Q: Which surface of the target does this nanobody cover?

A: It covers a mostly helical patch near the N-terminus of an isomerase from Betaproteobacteria, along with a neighboring loop and strand. All structures and effects discussed here come from a structural model, so they are plausible predictions that no measurement has confirmed.

Q: Here is the target: MTSFHTRFDELAEWFETLTPASLQDIATVYAQTATFRDPFNDLRGVASVRQVYQHMFETLVEPRFVIKSKLIESASAFMTWRFLFTIRGKAYVIEGGTHFVLDEQGLIAIHRDYWDAAQELYEKIPVLGAVLRGLRRKLSIPNAQRGDEHS

And here is the starting binder: QLQLQESGPGLVKPSETLSLTCTVSGGFVVSAFWYSGWIRQPPGKGLEWIGHITASGSTNYNPSLENRVTISVDTSKNQFSLKLSSVTAADTAVYYCARDRILRPSGGLGDYRGQGTLVTVSS

Co-folded model of the target and the binder:
């Protein structure tokens, strides 16, 4: 009998305690043929996944994840999170979620990120940011009860 | 819920190799946070740590046994194993498989242990 809940709890801890040294153990986290997709990458193989995290540590100051919630059903889970980092002395928070699917050995076979990116990214893309801000104003409800925090 | 079960021959002849397998259920043998290891208790004596292995394959063995011990992991079967070569009567003991949390290295005597299996070394 296999306990996926315990495994997903361990995986969440691995992501929350991630350091450059943690990457030496990445083959105990991801399957050799794992697929990894985020807004910027669509990759296959644990070696490619290692490179994503290496690049993260090389380009961002103090990157870290805080897992918010876990919805687990058998070998599948959706985890929501905050991703915190610093660029040139300015702190950033990106909120998002990840769909994980494990193989029969408890390794991640599928990793797909979904970022709450429109609001958090538009300041980085001058022309696109203006378009997205305009669209957001058009689609948003009036400001009577707008929440500014993501929980 | 995590359970460990030892299996293997209960009788081994002197000079031969003792071979045991631990089957992990209710969890996975892969883990960045847990050692998988073996301990034993000779009759009338205390527990003796034999060694452990990480999921990445790094081993650490009791120095008094290290030239005779091999611990390995089979992720496809969710198992890890012990081989102890060149056994003598002094190797008669109850053998336990064990898992210990890496971040709290408490001597390797098992945050989780199996029920144990008696192995007798005798002609």
């Amino acid at each position: 009998m296999t306990s996926f809940h315990t495994r997903f709890d361990e995986l969440a801890e691995w992501f929350e305690t991630l350091t450059p040294a943690s990457l030496q153990d990445i083959a105990t986290v991801y399957a050799q043929t794992a697929t990894f997709r985020d807004p910027f990458n669509d990759l296959r193989g644990v070696a490619s996944v290692r490179q994503v995290y290496q690049h993260m540590f090389e380009t961002l100051v103090e990157p870290r994840f805080v897992i918010k919630s876990k919805l687990i059903e058998s070998a599948s889970a959706f985890m929501t999170w905050r991703f915190l980092f610093t660029i040139r002395g300015k702190a950033y928070v990106i909120e998002g979620g990840t769909h994980f699917v494990l193989d029969e050995q408890g390794l991640i076979a599928i990793h797909r990120d979904y970022w709450d990116a429109a609001q958090e990214l538009y300041e980085k893309i001058p022309v696109l940011g203006a378009v997205l801000r305009g669209l957001r104003r058009k689609l948003s409800i009036p400001n009577a009860q707008r929440g500014d925090e993501h929980s | 819920q995590l359970q460990l079960q030892e299996s293997g021959p209960g009788l081994v002849k002197p000079s031969e190799t003792l071979s045991l397998t631990c089957t992990v259920s209710g969890g996975f043998v892969v883990s960045a946070f847990w050692y998988s290891g073996w301990i034993r208790q000779p009759p009338g004596k205390g527990l003796e740590w034999i060694g452990h292995i990480t999921a990445s394959g790094s081993t650490n063995y009791n120095p008094s046994l290290e030239n005779r011990v091999t611990i390995s992991v089979d992720t496809s079967k969710n198992q890890f194993s012990l081989k102890l070569s060149s056994v003598t009567a002094a190797d008669t003991a109850v053998y336990y498989c064990a898992r210990d949390r890496i971040l709290r290295p408490s001597g390797g005597l098992g945050d989780y242990r199996g029920q144990g299996t008696l192995v007798t070394v005798s002609s």

How do they meet?

A: Mostly through CDR1. Binder F28 lies against target S3, F4, R7, Q105 and G106, binder V30 against target L107, and binder F33 against target E13 and W14. Binder S31 and W34 hydrogen-bond to target E10. In CDR2, A55 rests on target T28, and in CDR3, R101 forms a salt bridge with target E13.

Q: What does the mutation I102R do in CDR3?

A: It is predicted to improve binding, and this mutant becomes the incumbent, the design that subsequent mutations build on. The isoleucine has no stable partner, whereas the arginine forms a salt bridge with target D25. A long, positive side chain probably helps by reaching a carboxylate that a hydrocarbon cannot pair with.

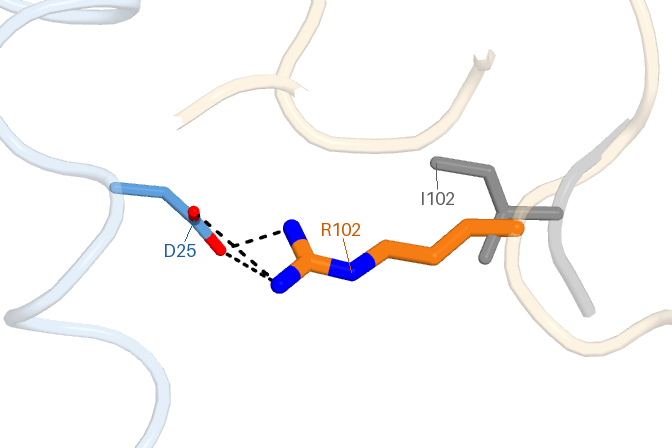
I102R is shown beside target D25, with the old side chain in gray, the new one in orange and the target residue in blue. These views use one predicted model apiece and draw its polar contacts as dashes; some don't hold up in repeat predictions, and the text doesn't count them.

Q: What about S56L in CDR2 together with R104E in CDR3?

A: The pair scores above the incumbent, and both mutations are kept. Binder S56 only grazes target Q24, D25 and T28, while leucine settles onto target A27 and T28, whose methyl groups suit a nonpolar neighbor. Binder position 104 has no lasting contact either way. Elsewhere, framework T75 gains a hydrogen bond to target Q105, binder F28 trades target S3 for T2, and binder A55 leaves target T28. The leucine packing is a plausible cause, but the mutations are not tested separately.

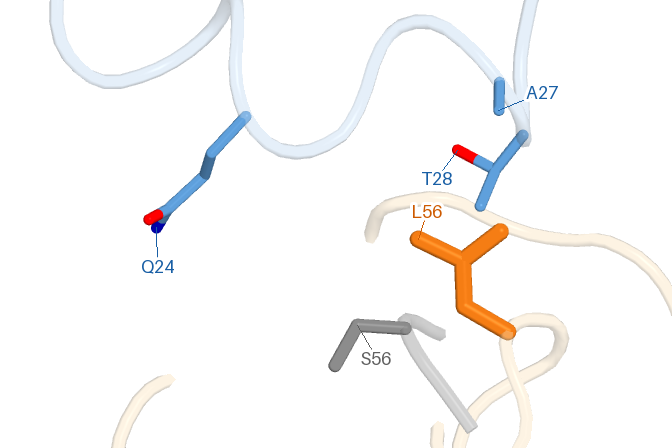
S56L is shown with target Q24, A27 and T28, with the old binder laid onto the new pose.

Q: How does F33Y in CDR1 fare?

A: Predicted affinity decreases sharply, so the incumbent stays. Both rings lie against target E10, E13 and W14, and tyrosine even adds a hydrogen bond to the backbone of W14. The contacts therefore do not explain the loss. One possibility is that taking the hydroxyl out of water costs more than the new bond repays.

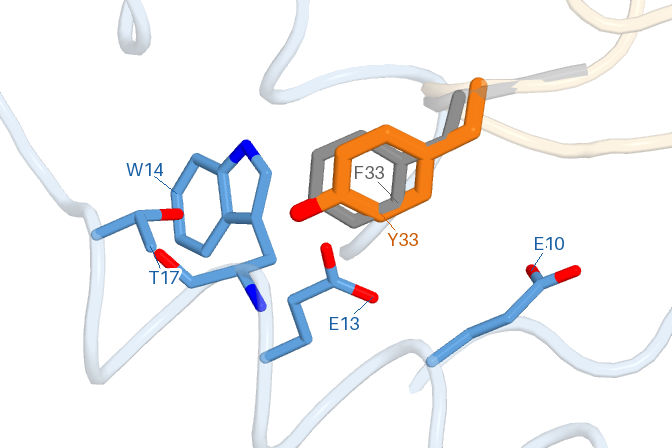
F33Y is shown with target E10, E13, W14 and T17.

Q: And G26A with F33M, both in CDR1?

A: This mutant scores below the incumbent and is set aside. Binder G26 brushes target M1 and S3, and alanine adds only a light touch on T6. Methionine keeps the phenylalanine's packing with target E13 and W14, but not E10. Binder A32 gains packing with target W14, while binder W34 packs against target E10 and binder R99 forms a salt bridge with it. However, binder V30 loses target L107, and binder T75 loses its bond to target Q105. Those losses may outweigh the gains.

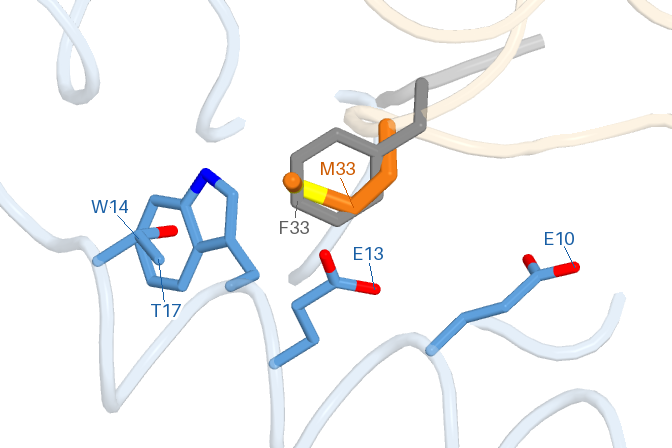
F33M is shown among target E10, E13, W14 and T17.

Q: What happens with F28N and S31E in the same loop?

A: Together they are predicted to be severely damaging. In the incumbent, binder F28 nestles among target T2, F4, R7, Q105 and G106, and binder S31 hydrogen-bonds to target E10. The mutant cannot be placed reliably, so its contacts are unknown. Asparagine offers much less nonpolar surface, and glutamate would put a negative charge beside target E10. Either could be responsible.

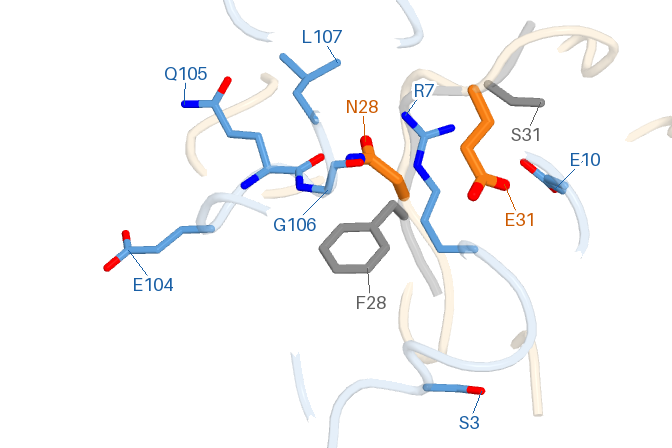
F28N and S31E are laid onto the earlier design's pose, near target R7, E10, Q105 and G106.

Q: What does F33M do by itself?

A: It is expected to reduce affinity greatly. Methionine touches target E10, E13 and W14 just as phenylalanine does, and binder A32 gains packing with target W14, so the contacts offer no clear reason. A flexible chain may fill this site less well than a flat, rigid ring. The milder loss alongside G26A hints that alanine partly compensates in that setting.

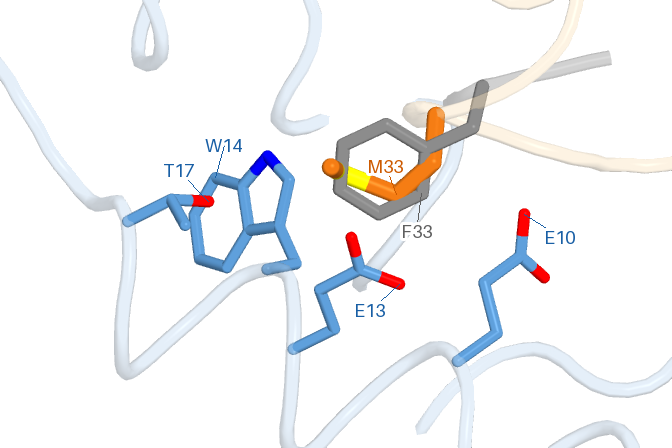
F33M alone is shown with target E10, E13, W14 and T17.

Q: How does F28L compare?

A: It scores far below the incumbent. The phenylalanine spans target T2, F4, R7, Q105 and G106, whereas the leucine mutant has no dependable placement. Since leucine is also nonpolar, the site seems to need more than greasiness, perhaps the breadth of an aromatic ring.

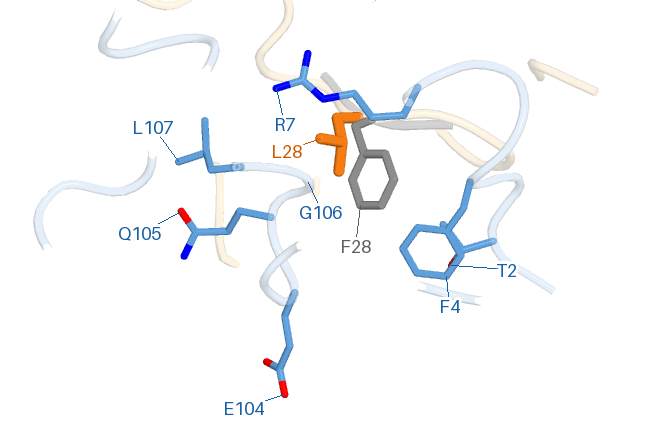
F28L is laid onto the earlier design's pose, near target T2, F4, R7, Q105 and G106.

Q: Back in CDR3, what about L103D with E104R?

A: Predicted affinity increases, and this mutant takes over as the incumbent, with the starting arginine restored at binder position 104. Neither position holds a contact with the target before or after, so direct contacts do not account for the gain. The pair might influence the shape of the loop bearing binder R101 and R102, but neither mutation can be credited alone.

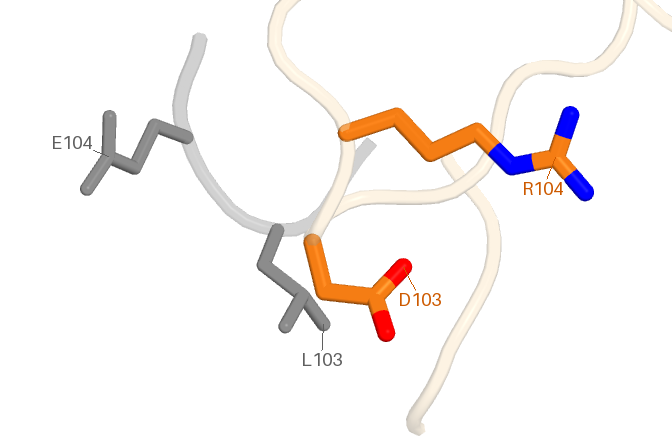
L103D and E104R are shown, with no target residue close enough to draw.

Q: What is the effect of F28E in CDR1?

A: It is predicted to impair binding severely. The ring that lies against target F4, R7, Q105 and G106 is gone, and no trustworthy arrangement of the complex emerges. Glutamate could in principle pair with target R7, but that prospect apparently does not replace the aromatic packing.

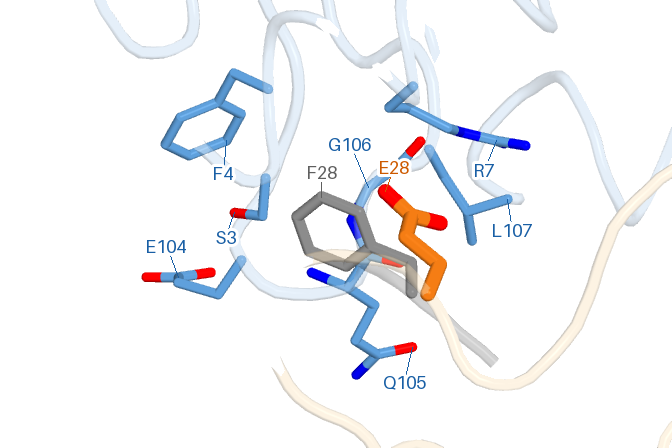
F28E is laid onto the earlier design's pose, near target F4, R7, Q105 and G106.

Q: And W34P in CDR1 combined with R101K in CDR3?

A: That combination scores far below the incumbent. Beforehand, binder W34 just skims target E10 and binder R101 pairs with target E13; afterward, the binder's position is uncertain. Proline removes a backbone hydrogen-bond donor and may distort CDR1, while lysine keeps the charge but has less reach than arginine. Their effects cannot be separated here.

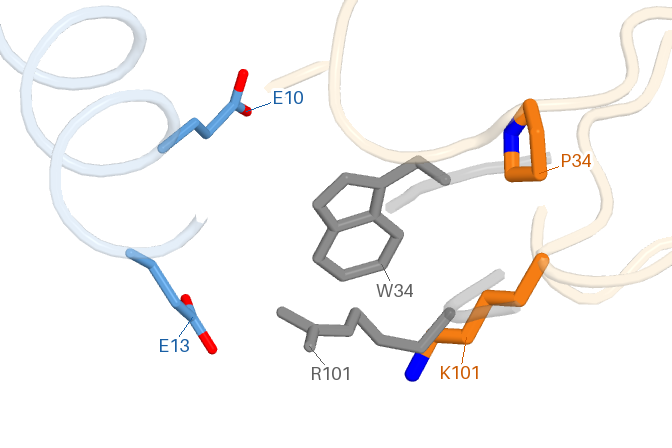
R101K and W34P are shown with target E10 and E13.

Q: How do G26K and F28R do together in CDR1?

A: A large decrease in affinity is predicted. Binder G26 lightly touches target S3 and T6, and binder F28 covers target F4, R7, Q105 and G106, but the mutant has no credible docking. Losing the ring may be enough, as with leucine, and positive charges near target R7 could add repulsion.

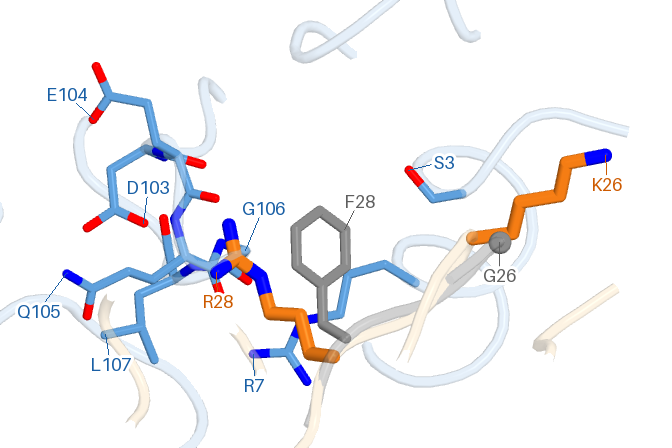
F28R and G26K are laid onto the earlier design's pose, near target S3, R7, Q105 and G106.

Q: What about G26T with V30L in that loop?

A: These are expected to reduce affinity substantially. In the incumbent, binder G26 sits at the edge of target S3 and T6, and binder V30 rests on target L107. The mutant's contacts cannot be assigned with confidence. Threonine may restrict a backbone that glycine leaves free, or leucine may be too long for the valine's place.

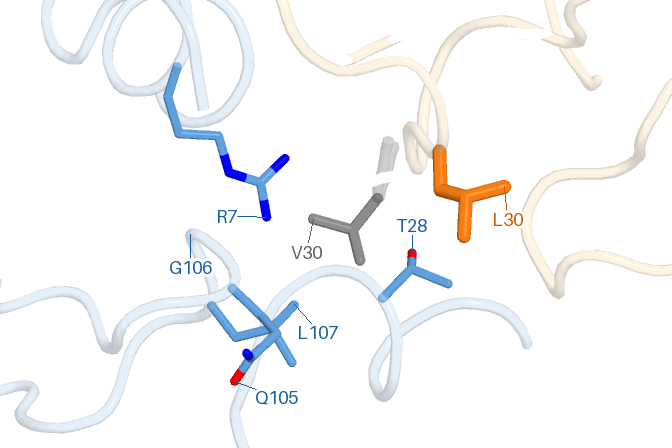
V30L is shown with target R7, T28, Q105, G106 and L107.

Q: What does G27R do, also in CDR1?

A: It is predicted to be highly damaging. The glycine makes only glancing contact with target S3, yet with arginine the binder finds no convincing position. Glycine may allow a turn that presents the neighboring binder F28, or there may be no room for a large side chain.

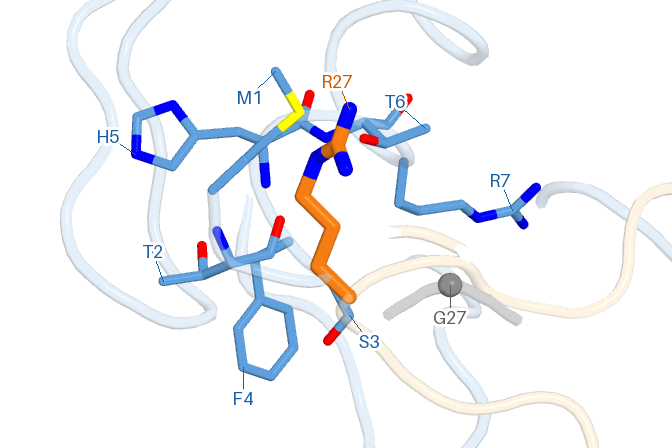
G27R is laid onto the earlier design's pose, beside target M1 through R7.

Q: How does L109R in CDR3 fare?

A: It is predicted to be tolerated, scoring about level with the incumbent, which stays in place. Neither leucine nor arginine engages the target consistently, which fits a position outside the interface.

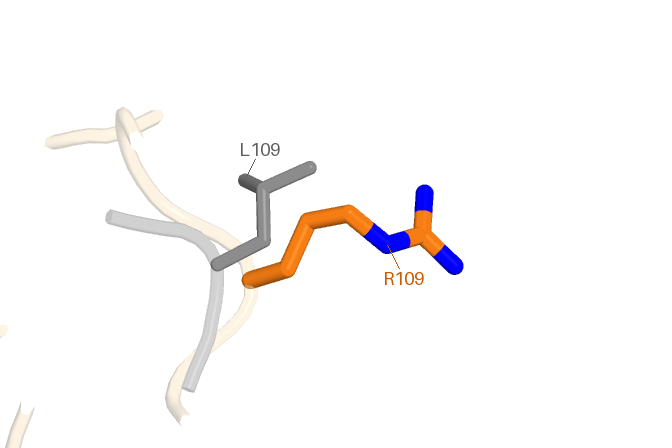
L109R is shown, with no target residue near enough to draw.

Q: And S31R with A32K in CDR1?

A: Predicted affinity decreases steeply. Binder S31 hydrogen-bonds to target E10, and binder A32 grazes target W14, D25 and T28, while the mutant yields no reliable complex. Positive charges might seem suited to these acidic neighbors, but one or both long side chains probably crowd the interface.

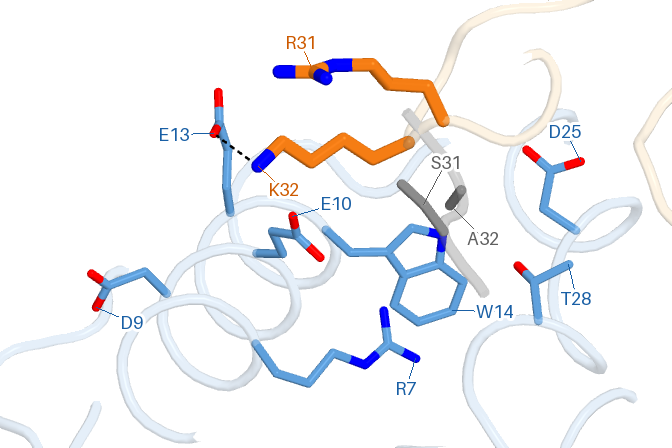
A32K and S31R are shown with target residues including E10, W14, D25 and T28.

Q: Which design comes out best overall?

A: The one carrying S56L, I102R and L103D, which scores far above the start and has a confidently predicted interface. Its sequence is: QLQLQESGPGLVKPSETLSLTCTVSGGFVVSAFWYSGWIRQPPGKGLEWIGHITALGSTNYNPSLENRVTISVDTSKNQFSLKLSSVTAADTAVYYCARDRRDRPSGGLGDYRGQGTLVTVSS

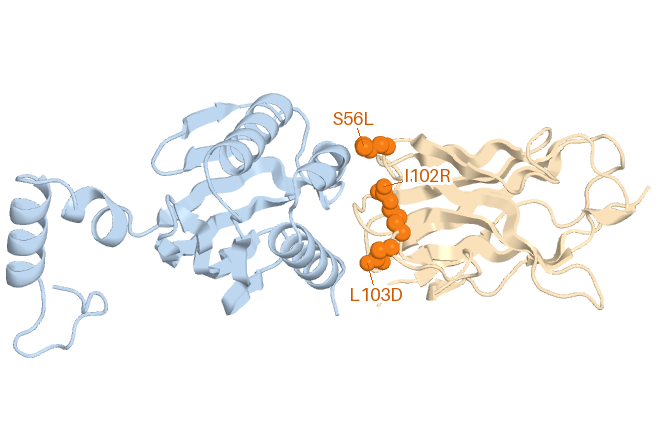
The whole final complex is shown with the target in pale blue, the binder in pale orange and the side chains that differ from the start as orange spheres.

Q: So what does this target want from a binder?

A: The predictions favor two phenylalanines in CDR1: binder F28 against target F4, R7, Q105 and G106, and binder F33 against target E10, E13 and W14. Around them, the favored design has nonpolar packing from binder V30 to target L107 and from binder L56 to target A27 and T28. Small hydroxyl-bearing residues supply hydrogen bonds, binder S31 to target E10 and binder T75 to target Q105. In CDR3, R101 and R102 meet target E13 and D25, with R102 supported by a single mutation.

They argue against replacing either phenylalanine, even conservatively, and against arginine at binder G27. Less directly, paired mutations caution against long charged side chains at binder positions 31 and 32, and against W34P with R101K or G26T with V30L. Added positive charge appears to help where it has both room and an acidic partner within reach.